# Mutating a nanobody against phosphopantetheine adenylyltransferase

Target, the *Ichthyocystis* enzyme: MDINPNGSGTTPRNRAVYPGTFDPFTCGHEDMVKRGLQLFAHITIAVATQSTAKKNLFTIHERVDMVRKVAGKYPNVDVVEFDGLLVDFMKQSGFNVALRGLRITSDFEYESQMTHINKLLHGSHETLFLIPSEGNQFTSSTAVREISAMGGDIAQFVDPYVADKLKQKMNIRKGK

Starting nanobody: EVQLVESGGGLVQAGGSLRLSCVASGIIDEDASLAWYRQPPGNERDWVATIKGERTKYADSVKGRFTVSRDNAKNTLYLQMNSLEPEDTATYYCWDLRSNIWGQGTLVTVSS

The site spans the target's Gly72 to Asp78, running from a helix through a loop into a strand, along with strand residues Arg15 and His42 and the N-terminal loop around Pro12. Numbering is sequential along each chain and follows no antibody scheme.

All structures and outcomes here are computed, and none is confirmed by experiment. Each round mutates the best design so far, called the incumbent.

## Round 1: K52I/R55D

Relative to the starting design, K52I/R55D makes the nanobody a far poorer predicted binder. In CDR2, Lys52 hydrogen-bonds to the backbone of target Val77, Arg55 does likewise with target Gly72, and both lean on target Pro75. The variant cannot be placed reliably, perhaps because neither new side chain can donate a hydrogen bond. The starting design stays.

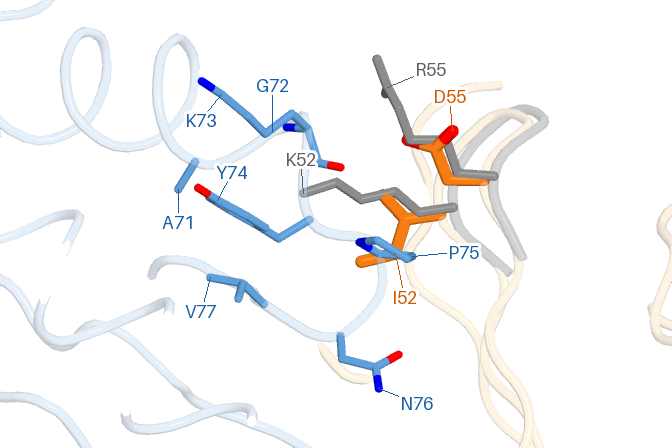
K52I/R55D overlaid on the earlier pose near target Gly72, Pro75 and Val77, with old side chains gray, new ones orange and target residues blue. Only one of the repeated predictions is pictured each time, with dashes for its possible hydrogen bonds; a bond that most other predictions lack is treated as absent in the text.

## Round 2: R55L/L97R

For R55L/L97R, the computed call is far worse. Leucine cannot reproduce binder Arg55's hydrogen bond, while in CDR3 a long, charged arginine replaces Leu97, which rests against target His42 and Asp78. Crowding there is plausible, but the variant has no dependable pose to confirm it and is dropped.

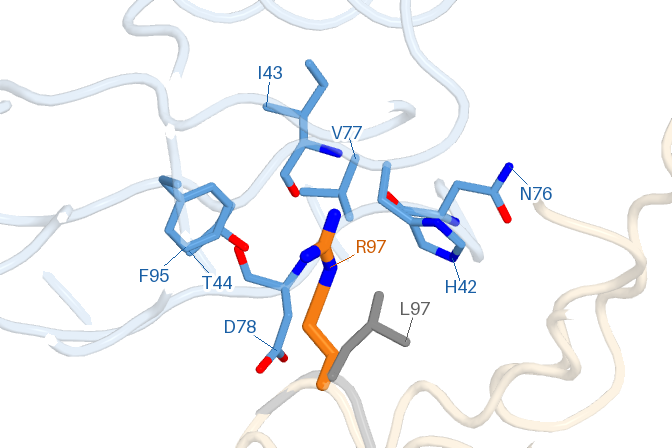
L97R overlaid on the earlier pose near target His42, Thr44 and Asp78.

## Round 3: R98N/N100H

With R98N/N100H, the nanobody is expected to bind less strongly. In CDR3, Arg98 forms a salt bridge with target Asp78, and Asn100 hydrogen-bonds to target Arg15 and the backbone of target Ser93. The mutations remove the charge from one and reshape the other, and either could explain why the docking becomes uncertain. Neither is kept.

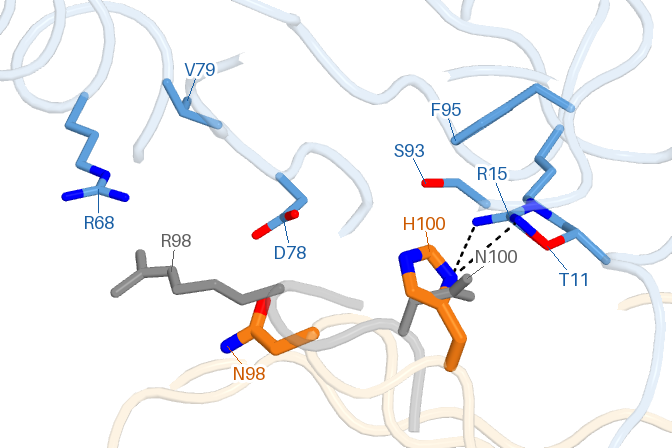
R98N/N100H with target Arg15, Asp78 and Ser93.

## Round 4: T50I/N100S

T50I/N100S seems unfavorable to predicted binding. Thr50 in CDR2 touches target Pro75 and hydrogen-bonds to target Asn76, and isoleucine has no hydroxyl to offer. Serine may also be too short to reach binder Asn100's partners. No convincing arrangement emerges, and the incumbent stands.

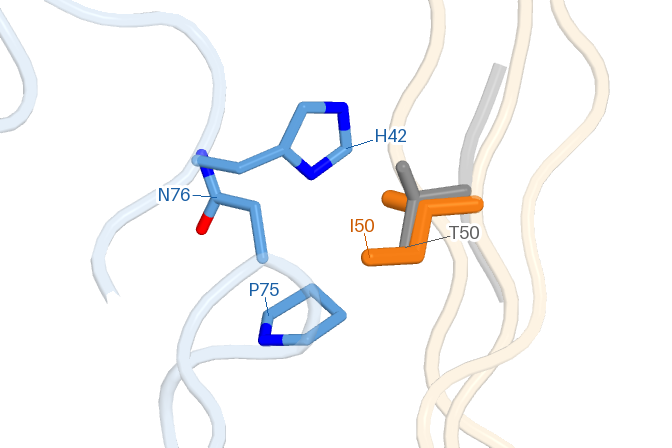
T50I with target His42, Pro75 and Asn76.

## Round 5: L34M/R55I/L97G

Consider L34M/R55I/L97G, which greatly improves modelled binding. Binder Ile55 gives up arginine's contacts with target Gly72 and Lys73 but stays against Pro75, whose ring suits a nonpolar neighbor. Binder Gly97 only grazes target Asp78, and CDR1 position 34 has no lasting contact before or after.

The nanobody also shifts. Its Ser33 trades a hydrogen bond to the target's Pro75 backbone for bonding to Asp78, its Lys52 reaches the backbone of target Tyr74, and its Tyr37 leaves target His42. Removing Leu97's bulk may allow this reseating, though no single mutation can be credited. The variant becomes the incumbent.

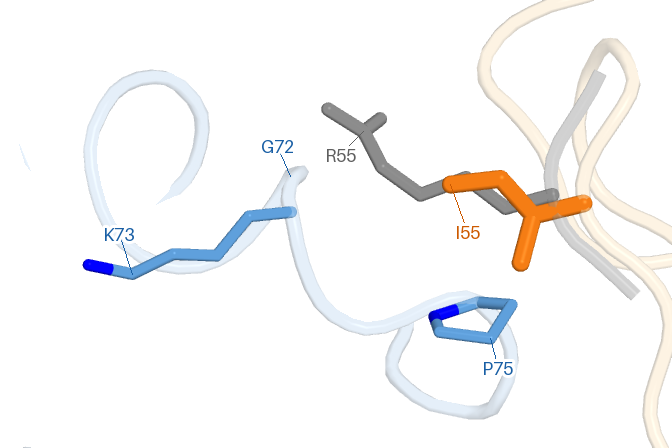
R55I with target Gly72, Lys73 and Pro75.

## Round 6: S33N/R98P

Compared with the new incumbent, S33N/R98P gives a much poorer predicted binder. The binder's Ser33 and Arg98 both hold target Asp78, by hydrogen bonding and a salt bridge respectively. Asparagine may fit badly in serine's place, while proline removes the charge and constrains CDR3. The variant finds no settled position and is discarded.

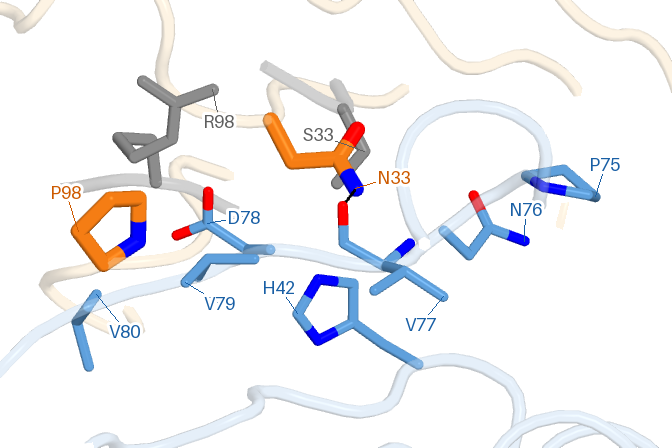
S33N/R98P with target His42 and the stretch from Pro75 to Val80.

## Round 7: A32S/G53L

The predicted verdict on A32S/G53L is better. In CDR1, residue 32 only brushes target Asp78 as either alanine or serine, and in CDR2, residue 53 makes no persistent contact. Neighboring Lys52, however, gains a hydrogen bond to the backbone of target Gly72, which suggests an indirect effect on loop shape. Both mutations carry forward.

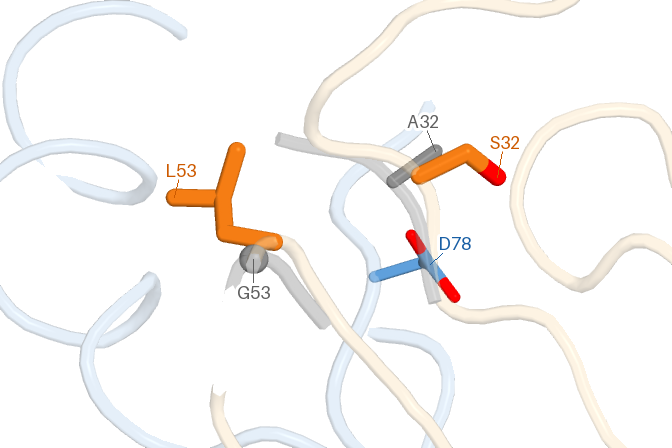
A32S/G53L with target Asp78.

## Round 8: S32T/S33G

If the incumbent takes S32T/S33G, it is predicted to bind far less strongly. Binder Ser33 now hydrogen-bonds to the backbone of target Pro75 and, through its own backbone, to target Asp78. Glycine loses the hydroxyl and may loosen the loop, while threonine adds a branch next door. The placement becomes unreliable, and the pair is rejected.

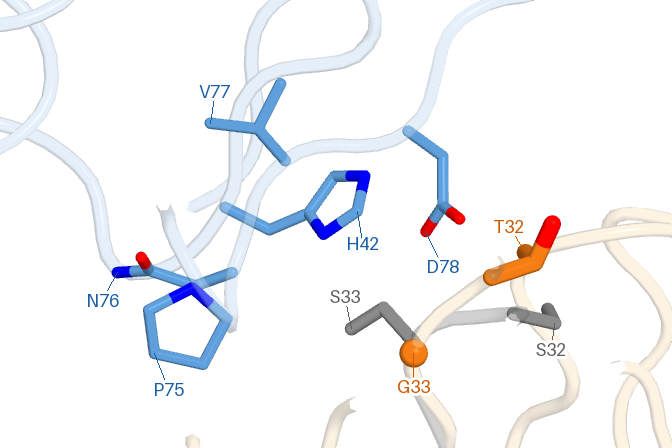
S32T/S33G overlaid on the earlier pose near target Pro75 and Asp78.

## Round 9: D31Y/W95D/G97P

Placed in the incumbent, D31Y/W95D/G97P appears highly unfavorable to computed binding. Binder Trp95 lies against target Arg15 and His42, whereas Asp95 forms salt bridges with target Arg13 and Arg15. The other mutated positions, previously marginal, also engage: Tyr31 meets target Arg68 and Lys69, and Pro97 meets target His42 and Thr44.

Yet the pose moves, pulling framework Tyr37 and Arg45 off target Pro12, and framework Trp47 off target Ala41. The new contacts apparently cannot repay the lost packing, and the incumbent remains.

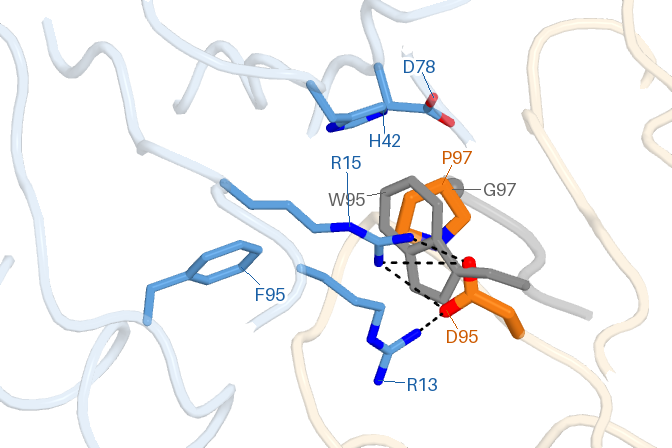
W95D/G97P with target Arg13, Arg15 and His42.

## Round 10: S33D/K52P

Take S33D/K52P, which sharply worsens predicted binding. Binder Lys52 hydrogen-bonds to the target backbone at Gly72, Tyr74 and Val77, where carbonyl oxygens are natural partners for its amino group. Proline offers no donor, and binder Asp33 would bring negative charge near target Asp78. No trustworthy complex results, and neither mutation is retained.

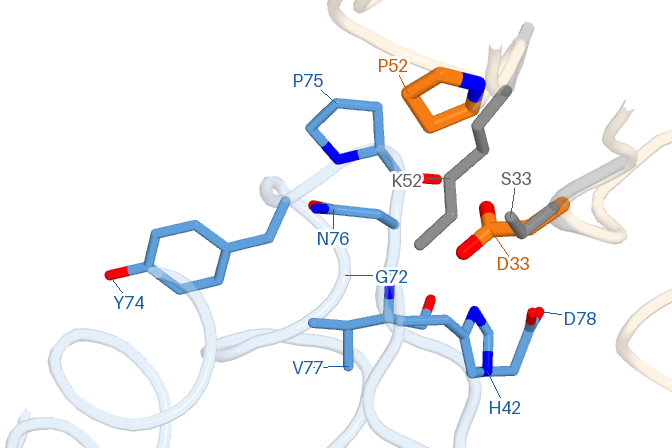
S33D/K52P overlaid on the earlier pose near target Gly72, Tyr74, Val77 and Asp78.

## Round 11: E30S/E54G

Relative to the incumbent, E30S/E54G makes the nanobody a better predicted binder. Neither CDR1 position 30 nor CDR2 position 54 touches the target consistently, before or after, so the contacts do not explain the gain. Reduced negative charge or altered loop flexibility might contribute. This variant takes over as incumbent.

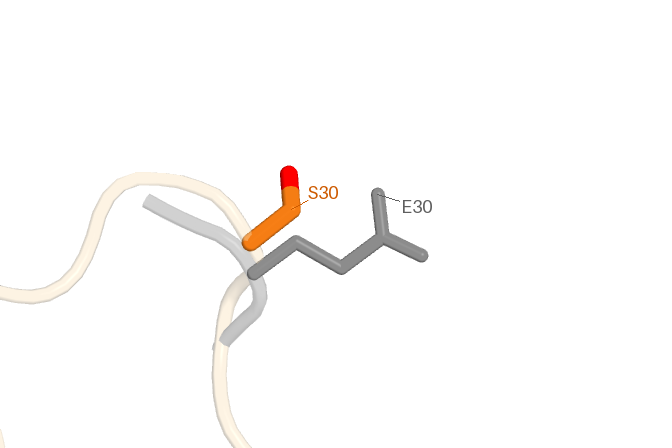
E30S, with no target residue near enough to draw.

## Round 12: T50S/I55A/R98Y

For T50S/I55A/R98Y, the modelled call is much worse. Binder Thr50 and Ile55 sit against target Asn76 and Pro75 respectively, and smaller side chains probably cover that loop less well. Tyrosine also cannot keep the salt bridge to target Asp78. The variant lacks a clear binding mode and is set aside.

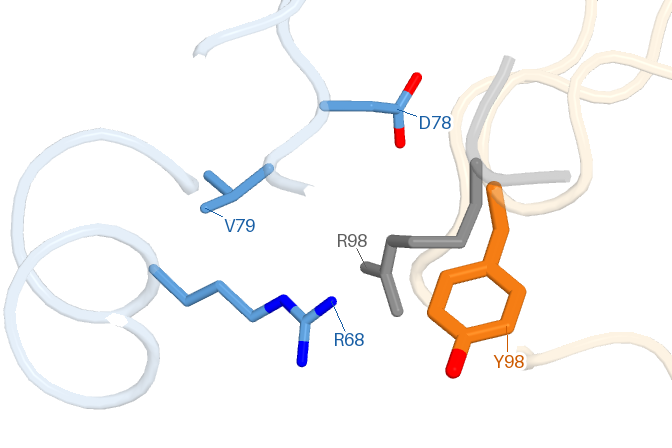
R98Y overlaid on the earlier pose near target Arg68, Asp78 and Val79.

## Round 13: S33P/I55F

Given S33P/I55F, the nanobody is expected to bind much more weakly. Proline has neither the hydroxyl nor the backbone NH of binder Ser33, which probably disrupts bonding to target Pro75 and Asp78. Phenylalanine may be too bulky where binder Ile55 meets that same Pro75. With the pose unresolved, these remain inferences, and the incumbent holds.

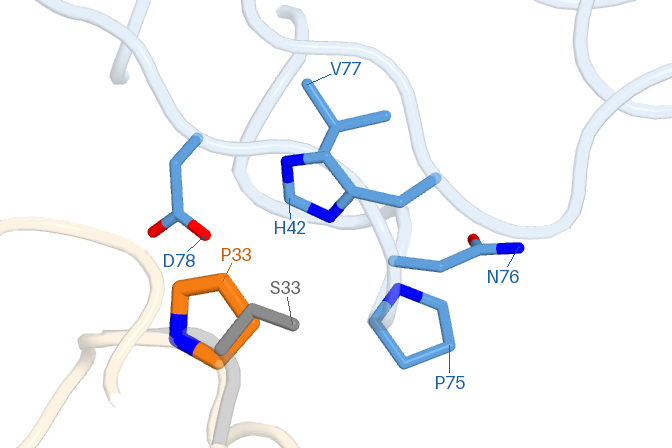
S33P overlaid on the earlier pose near target Pro75, Val77 and Asp78.

## Round 14: I55N/R98K

I55N/R98K looks unfavorable to binding in the prediction. Binder Asn55 still touches target Pro75, and binder Asn100 gains packing against target Ser93. Binder Lys98, however, loses the salt bridge to target Asp78 while staying near the like-charged target Arg68. Arginine's reach may therefore matter beyond its charge, although the more polar residue at 55 could share the blame. Both mutations are dropped.

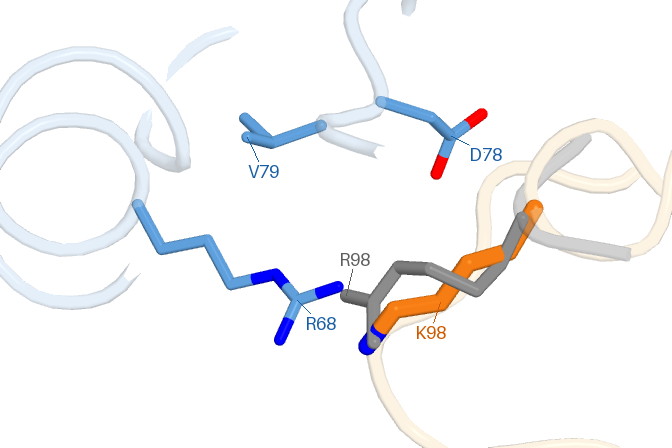
R98K with target Arg68, Asp78 and Val79.

## Round 15: K52V/R98N

Consider K52V/R98N, which greatly weakens modelled binding. Valine cannot make binder Lys52's hydrogen bonds to the target backbone, and neutral asparagine cannot replace binder Arg98's salt bridge to target Asp78. These losses plausibly explain why the variant has no well-defined position. The incumbent is unchanged.

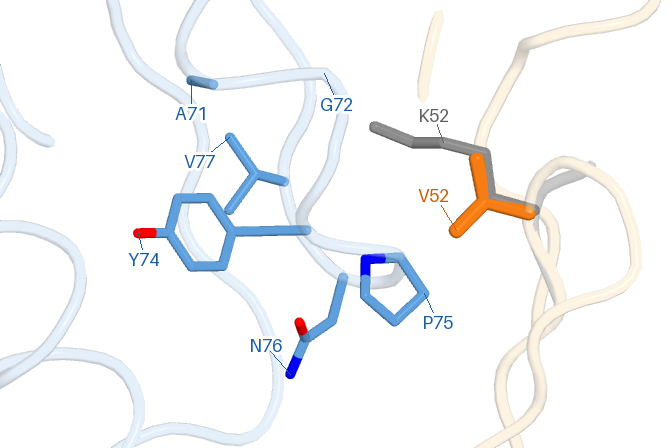
K52V overlaid on the earlier pose near target Gly72, Tyr74 and Val77.

## The resulting design

The best design is the round 11 incumbent, which carries E30S/A32S/L34M/G53L/E54G/R55I/L97G. It is predicted to bind far better than the start, with a confidently modelled interface.

Final sequence: EVQLVESGGGLVQAGGSLRLSCVASGIIDSDSSMAWYRQPPGNERDWVATIKLGITKYADSVKGRFTVSRDNAKNTLYLQMNSLEPEDTATYYCWDGRSNIWGQGTLVTVSS

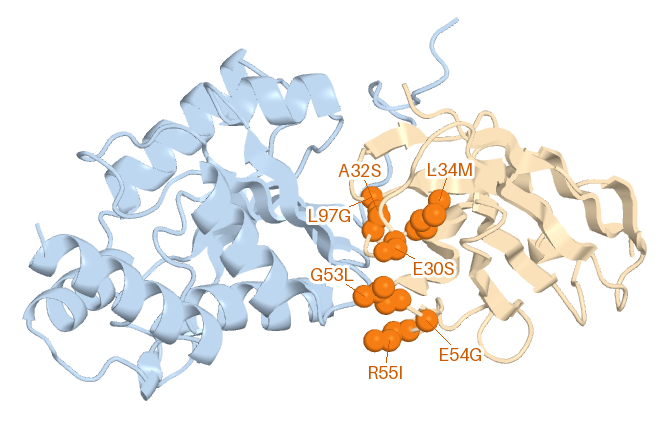
The whole final complex, with the target pale blue, the binder pale orange and side chains that differ from the start as orange spheres.

## What this target wants

The predictions favor a binder that grips the target from Gly72 to Asp78. That means a small hydrogen-bonding serine at binder position 33, a lysine at 52 to reach the target backbone, and an arginine at 98 to pair with target Asp78. The binder's Thr50, Ile55 and Lys57 cover target Pro75 and Asn76.

Alongside, they favor aromatic Trp95 against target Arg15 and His42, and polar Asn100 bonded to target Arg15 and Ser93. Framework Tyr37, Arg45 and Trp102 lie on the target's N-terminal loop, and framework Trp47 on target Ala41. The preferred design also has glycine at 97, and most of its mutations sit at loop positions with little or no direct contact.

The predictions disfavor variants that replace binder Ser33, Lys52 or Arg98, put arginine or proline at 97, or trade broad packing for new salt bridges. Because every round combines mutations, each single-position preference remains an inference.